# Mutating a minibinder against a family 25 carbohydrate-binding module protein

The target was a carbohydrate-binding module family 25 domain-containing protein from Bacillota, or possibly one domain of it: MIFKANSNEYLANSVIISPTNPRPGEDVKICYNGLLPQSGASCVHAHIGYGFEWQNTQDVHMTRTPSGFETTVTANNHDTLCVSFKDSANNWDNNNGLNYNFNIHQ

The starting design was a minibinder of 81 residues: GLPLEPIETEKFTEDGYTYIISLNNDGSITIEIYEEDSKEPLSSFLFEPKHFELMLKFFGNIGSERMRKALKRLVEKSKQQ

Predicted starting complex, target first:
């Protein structure tokens, strides 16, 4: 699985997904190396939901890698995949309230 | 179109991870990270030249010093093309 950073609008926040344009039912890998790990966080969870109303929310422990924190989720519908990040001290990176939102095609 | 071909590659192993970092024939940079004896990369990344500064930021404080040095060297080599 390859991250194509040029296609993700959040590279400046060090957030990347793969594939860039996921379809419903596909696995989506999320790589995060932004504010929380750069501020020293050693444990990060992704808070994930779908659509503007954040349906089917879940908190997922992210795996530490040399490139940052990674997790894989299944894109379960054609609505927007919405992501924010949280450390073990309940500090959030929600992109100044905008969150990290990714289109799911089809 | 021709497949991506590396024109310059740096390969090294640190702390149980193997890094293969390449400047490609289209000017892009590929980063592959392998765990020990794995045949598949743990992670791989592709950056086009317009994003090289953000690539360096992405790997700035968390990547190994050798990875940062290799990336900076390959970015400089890309400017000579």
């Amino acid at each position: 699985m390859i991250f194509k950073a040029n296609s993700n609008e959040y590279l400046a926040n060090s957030v990347i997904i793969s594939p860039t344009n996921p379809r419903p039912g596909e696995d989506v890998k999320i790589c995060y190396n932004g504010l929380l790990p750069q501020s020293g966080a050693s444990c990060v969870h992704a808070h994930i939901g779908y659509g503007f109303e954040w349906q089917n929310t879940q908190d997922v422990h992210m795996t530490r890698t040399p490139s940052g924190f990674e997790t894989t989720v299944t894109a379960n519908n054609h609505d927007t995949l919405c992501v924010s990040f949280k450390d073990s001290a309940n500090n959030w990176d929600n992109n100044n309230g905008l969150n990290y939102n990714f289109n799911i095609h089809q | 179109g021709l497949p991506l071909e590396p024109i310059e590659t740096e390969k090294f192993t640190e702390d149980g991870y193997t890094y293969i970092i390449s400047l490609n024939n289209d000017g892009s940079i590929t980063i592959e990270i392998y765990e020990e004896d794995s045949k598949e990369p743990l992670s791989s990344f592709l950056f086009e030249p317009k994003h090289f500064e953000l690539m360096l930021k992405f790997f700035g404080n968390i990547g190994s010093e050798r990875m940062r040095k290799a990336l900076k060297r390959l970015v400089e080599k890309s400017k000579q093309q």

The site consisted of target strands and neighbouring loops. The binder's fourth strand made backbone hydrogen bonds with target F3 and K29, while its first helix lay against target A5, L11, A12, S14, I16, C31 and N33. Binder Y17, Y19 and I33 rested on target P66.

All structures and outcomes here were computed, and none was tested by experiment. Each step introduced mutations into the best binder so far, called the template.

1. F47→D, F58→I and I62→T together scored below the starting design. Binder F47 had covered target A5 and L11, F58 had lain across S14, I16, C31 and N33, and I62 had touched N33. The variant could not be placed with confidence. Loss of hydrophobic contact was a plausible cause, but no single mutation could be blamed.

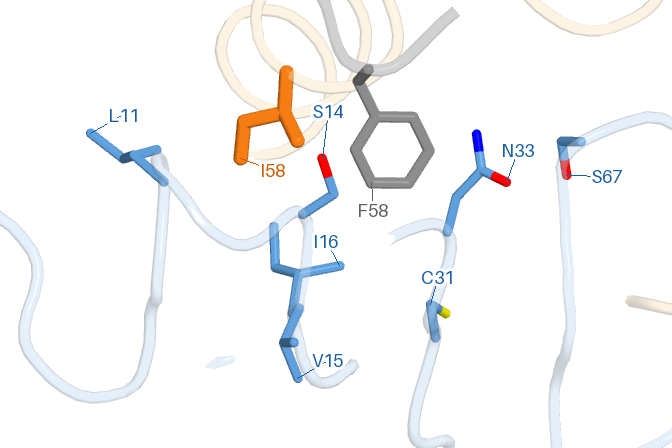
F58→I near target S14, I16, C31 and N33, with the old side chain gray, the new one orange and target residues blue. These views use one predicted model apiece and draw its polar contacts as dashes; the discussion ignores those that don't recur across predictions.

2. L46→E with H51→E was predicted to bind better, and became the template. The binder shifted: position 51 left target A5 and L11, and its new glutamate, a good acceptor, hydrogen-bonded to the side chain and backbone of target T20. Binder residues 44 and 46 lost their backbone pairing with target F3, leaving E46 just grazing S18, while residues 43 to 45 made new contacts with target K29.

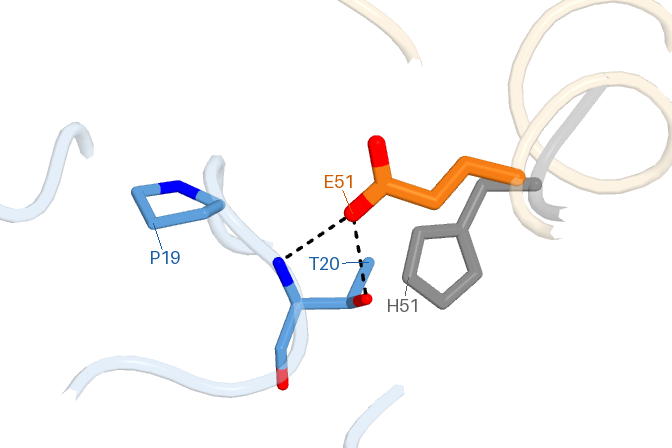
H51→E near target P19 and T20, with the old binder laid onto the new pose.

3. I62→Q ranked better and was carried forward. The isoleucine had rested against target N33 and S67, whereas glutamine formed a hydrogen bond with N33. Pairing two amides probably suited this polar spot in this pose, although binder S43 lost its bond to target K29.

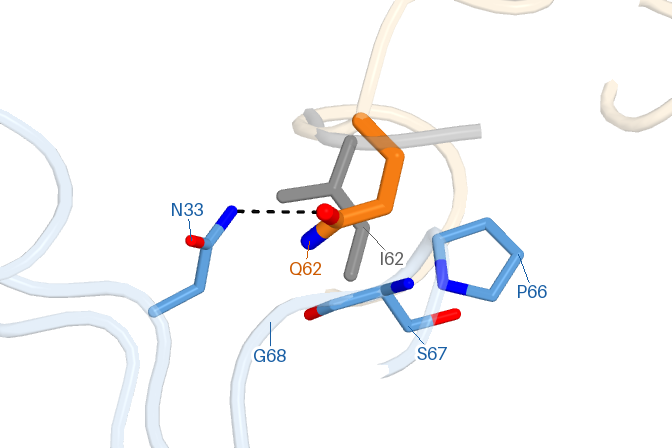
I62→Q beside target N33, P66 and S67.

4. E46→L, a reversion, was predicted to weaken binding. Both side chains only brushed target S18, and binder F58 even gained contact with target L11, so the contacts did not explain the result. It did suggest that E46 had contributed to the gain in step 2.

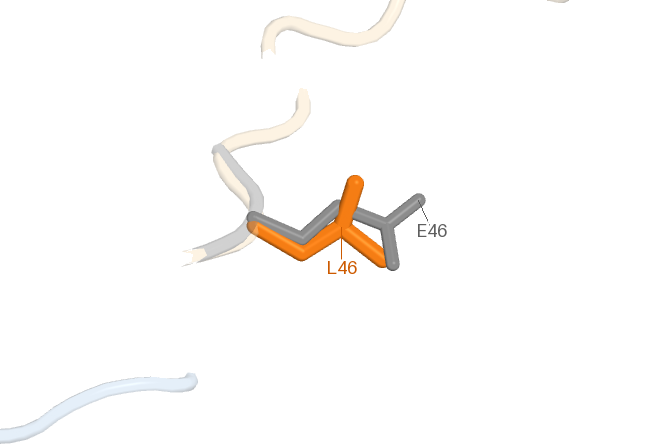
E46→L, with no target residue close enough to be drawn.

5. F59→A scored far below the template. The phenylalanine had leaned on target S67, and no reliable pose emerged without it. A methyl group fills much less space than a ring, so the mutation may have removed both that contact and support for the binder's helix.

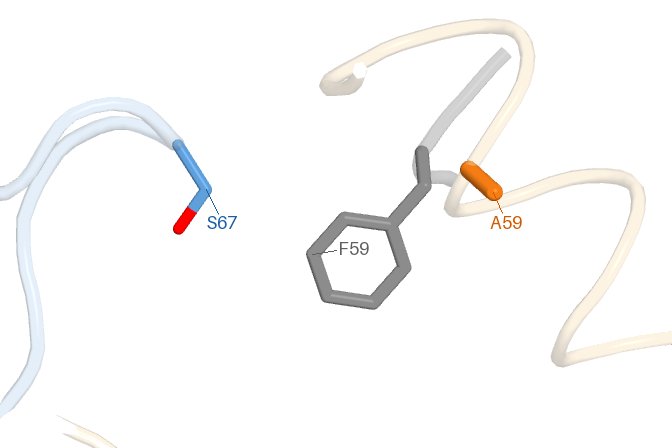
F59→A beside target S67.

6. With Y19→I and F58→D, predicted affinity was far lower. Binder Y19 had scarcely reached target P66, but F58 had covered S14, I16 and C31. The variant's placement was uncertain. Burying a carboxylate on that largely nonpolar patch would be costly, making F58→D the likelier cause, though it was not tested alone.

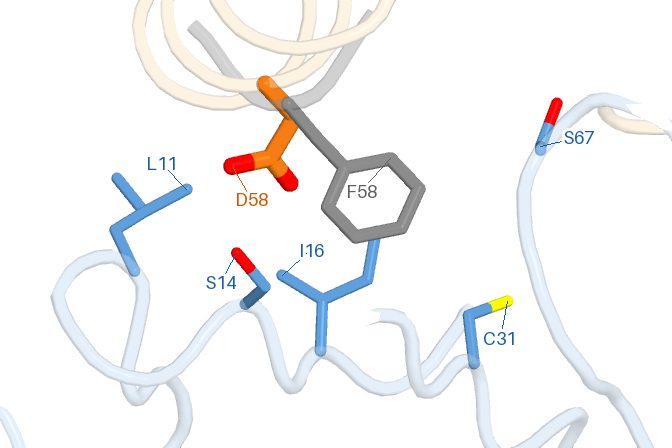
F58→D near target S14, I16 and C31, with the variant laid onto the earlier pose.

7. K50→L, E51→K and K57→R ranked far worse. Binder L50 lost a marginal contact with target N21, and R57 touched target L11 as the lysine had. K51 still lay against target T20, but hydrogen-bonded to the backbone of target S7 instead. Exchanging an acceptor for a positively charged donor may explain the lost T20 bonds, although its share of the outcome was not isolated.

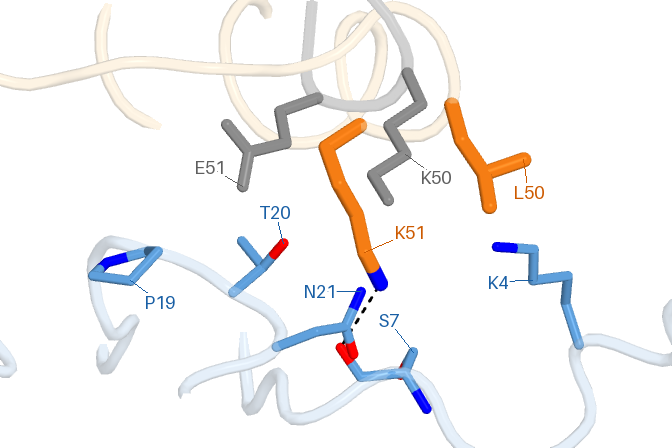
E51→K and K50→L near target S7, T20 and N21.

8. F58→Q was predicted to bind far worse. The ring had sat on target S14, I16 and C31, and with glutamine the binder had no dependable pose. This single mutation showed that position 58 mattered in itself, presumably because a flexible, polar amide could not replace a broad nonpolar face.

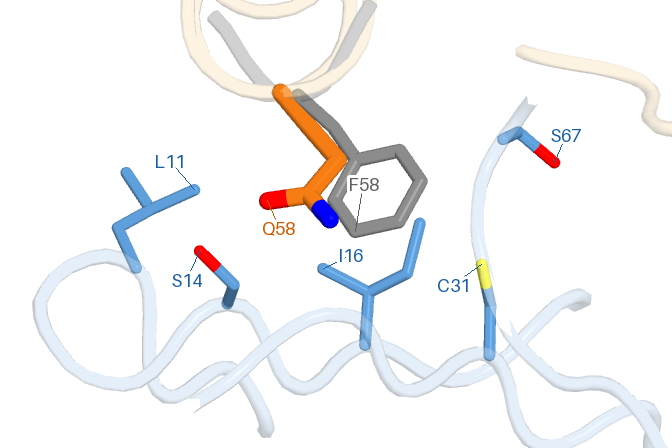
F58→Q near target S14, I16 and C31.

9. S43→Y scored far below the template. Tyrosine kept a hydrogen bond to target E70 and pressed against K29 and E70, but the pose shifted. Contacts formed with target L11 and A12, while binder I33 left target P66, L42 left T65, and S44 lost its backbone bond to K29. The ring was perhaps too bulky for the strand to stay seated.

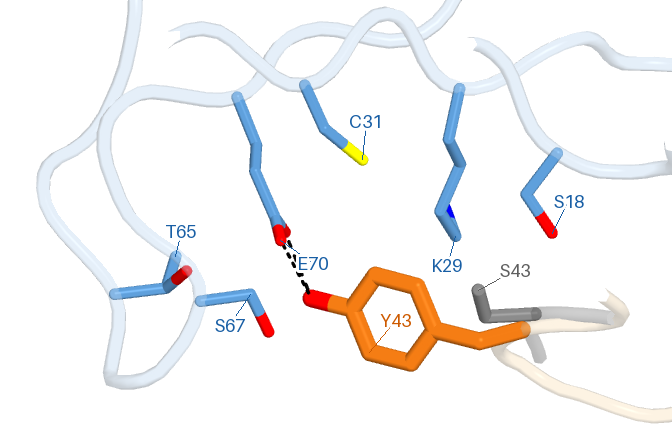
S43→Y near target K29, T65 and E70, with the old binder laid onto the new pose.

10. F47→L ranked about the same, and the template was kept. Either residue only skimmed target S18, while binder F45 gained contact with S18 and M55 with target I16. In this pose, position 47 apparently contributed little to the interface.

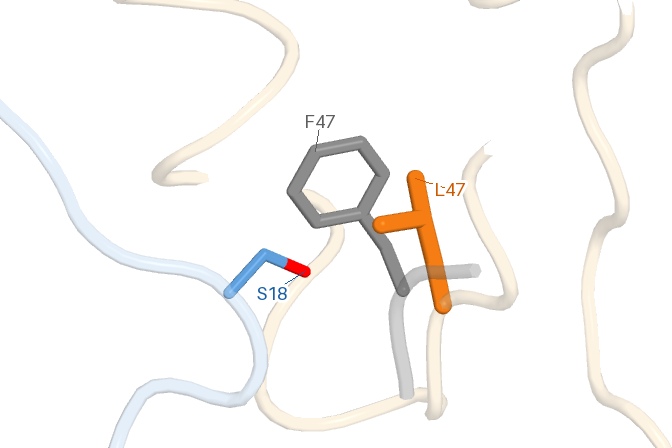
F47→L beside target S18.

11. F45→K, L54→D and F58→M were predicted to weaken binding greatly. Binder F45 had contacted target K29 and C31, L54 had met E9, L11 and I16, and F58 had covered S14, I16 and C31. No convincing pose remained. Adding two charges and removing two rings probably disrupted the hydrophobic face, though the effects could not be separated.

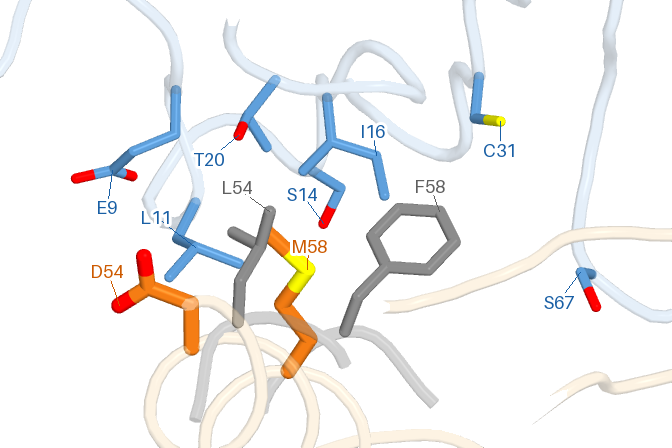
F58→M and L54→D near target E9, L11, I16 and C31, with the variant laid onto the earlier pose.

12. S43→T, F52→G and Q62→I ranked far worse. Binder T43 hydrogen-bonded to target K29 as well as E70, and I62 traded the bond to target N33 for packing against N33 and S67. Position 52 had no lasting target contact before or after, but glycine tends to destabilize helices. That might explain why nearby E51 lost its bond to the backbone of target T20 and L54 left target I16.

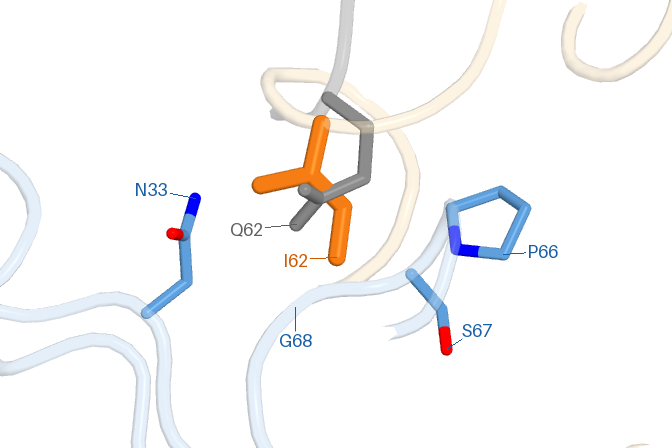
Q62→I beside target N33, P66 and S67.

13. S43→D, F52→L and Q62→I scored above the template and replaced it. Where serine had bonded to target E70, D43 formed a salt bridge with target K29, hydrogen-bonded to S67 and touched F3, plausibly outweighing the like charge of nearby E70. Binder L52 made no stable target contact, and I62 lay against target N33 without glutamine's hydrogen bond. The pose shifted, restoring backbone pairing between binder S44 and target F3. The credit belonged to the three mutations jointly.

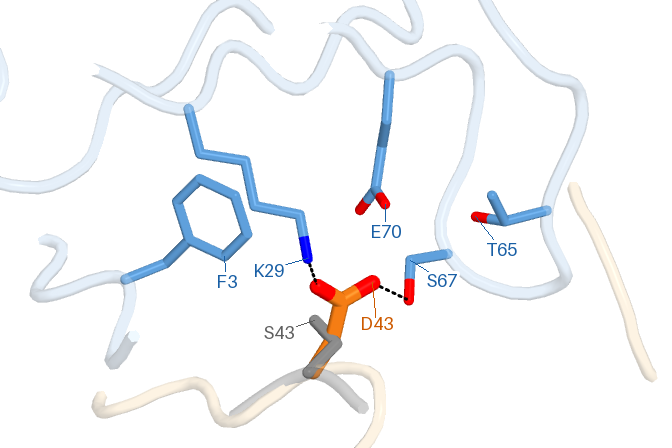
S43→D near target F3, K29, S67 and E70, with the old binder laid onto the new pose.

14. F58→S gave a far lower predicted affinity. In the new template, F58 covered target S14, I16, C31 and N33, and its backbone bonded to N33. Serine was probably too small and polar to fill this space, and the variant could not be positioned reliably.

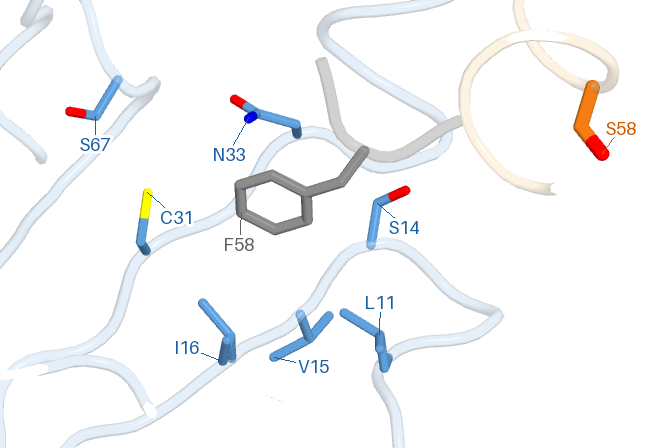
F58→S near target S14, I16, C31 and N33, with the variant laid onto the earlier pose.

15. E48→L, F58→Y and I62→P were predicted to bind far worse. The binder took a different pose: position 48 moved from target N6 to M1, position 58 from the I16 patch to target E53 and W54, and position 62 from target N33 to a backbone bond with N94. The added hydroxyl or the rigid proline may have been incompatible with the earlier fit, but neither was tested alone.

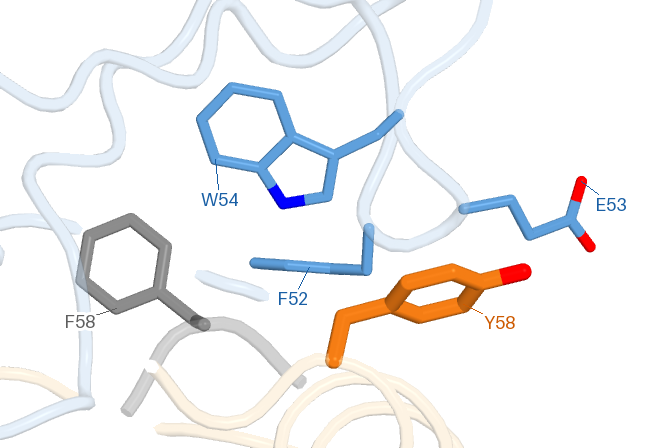
F58→Y near target F52, E53 and W54, with the old binder laid onto the new pose.

16. F47→L, made on the current template, ranked far worse. Binder F47 now lay on target A5 and L11, and leucine left the pose unresolved. The same mutation had been neutral in step 10, when the ring hardly met the target, so its cost appeared to depend on the pose.

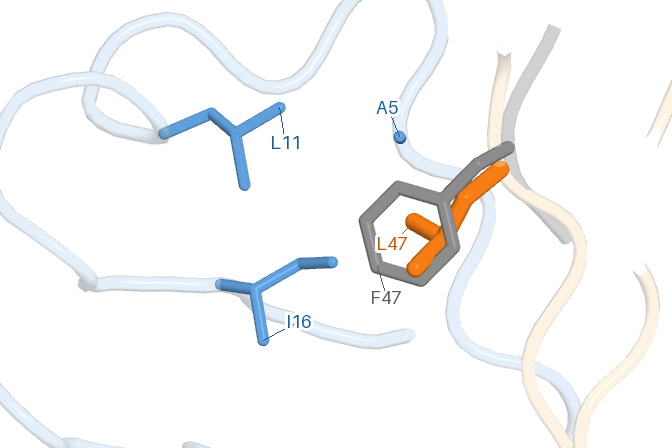
F47→L near target A5, L11 and I16, with the variant laid onto the earlier pose.

17. F58→H scored far below the template. No trustworthy pose replaced the one in which phenylalanine covered target S14, I16, C31 and N33. Histidine is aromatic but smaller and more polar, which suggested that a flat ring alone was not enough.

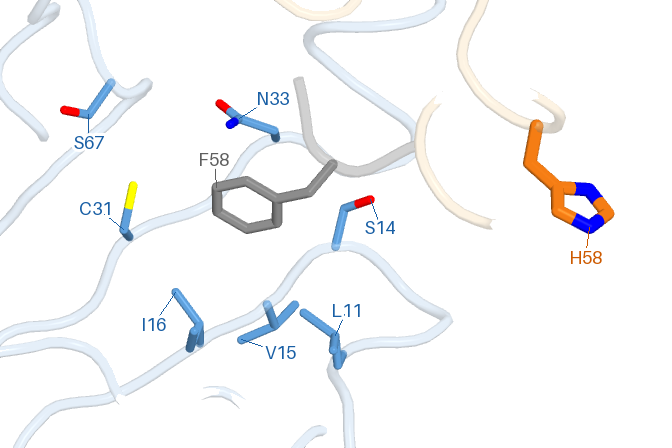
F58→H near target S14, I16, C31 and N33, with the variant laid onto the earlier pose.

18. D43→R, F47→I and I62→L were predicted to weaken binding sharply. The original residues had supplied the salt bridge to target K29, cover for A5 and L11, and contact with N33, respectively. The variant's pose was too uncertain to read. Repulsion between arginine and target K29 could have contributed, as could loss of the ring at binder position 47.

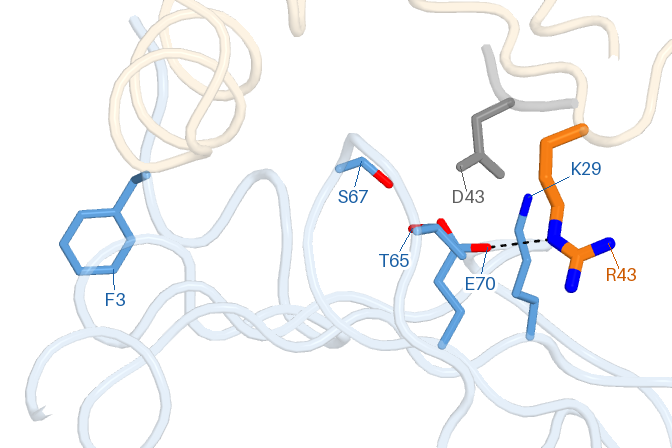
D43→R near target F3, K29, S67 and E70.

19. F45→M, E48→L and K57→I ranked far worse. Binder F45 had nestled against target F3, I16 and S67, whereas methionine only grazed S18 and S67. L48 lost the contact with target N6, and I57 could not replace lysine's hydrogen bond to the backbone of target A12. All three positions lost contacts, so any of them may have contributed.

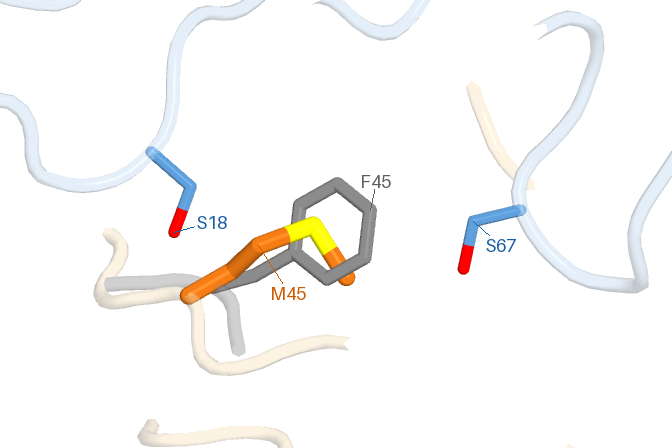
F45→M near target S18 and S67, with the old binder laid onto the new pose.

The best design was the template from step 13: GLPLEPIETEKFTEDGYTYIISLNNDGSITIEIYEEDSKEPLDSFEFEPKELELMLKFFGNIGSERMRKALKRLVEKSKQQ

It ranked far better than the starting design, and its interface was predicted with confidence. It carried S43→D, L46→E, H51→E and F52→L, with position 62 back at isoleucine. In its pose, binder E46 paired with the backbones of target F3 and A5, and E51 bonded to the backbone of target N6 rather than to T20.

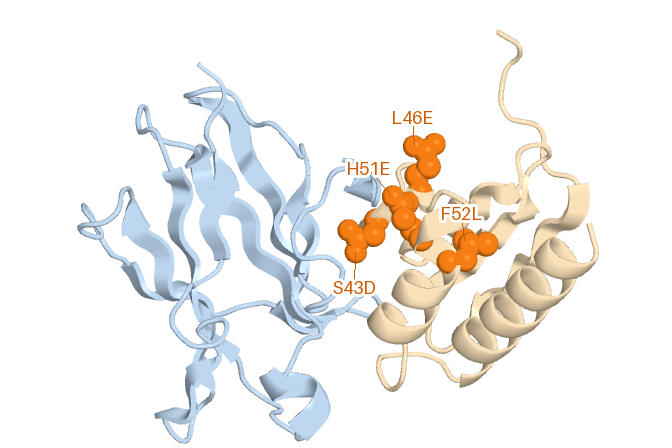
The final complex, with the target pale blue, the binder pale orange and side chains that differ from the start as orange spheres.

Against this target, the predictions favored a binder strand paired with the backbone of target F3 and A5, beside a hydrophobic face. The clearest preference was for phenylalanine at binder position 58, over target S14, I16, C31 and N33. Binder F47 mattered when it covered target A5 and L11, and F59 mattered in the earlier pose where it was tested. F45 and L54 completed the face, though they were changed only in combinations.

Around that face, the predictions favored glutamate at binder position 46 and, on evidence from combined mutations, aspartate at 43 facing target K29, glutamate at 51 and lysine at 57. Binder position 62 met target N33 as glutamine or isoleucine, depending on the template. The predictions disfavored small or polar replacements for the interface phenylalanines and a bulky ring at 43, as well as combinations that placed a positive charge at 43 or 51, or glycine in the helix at 52.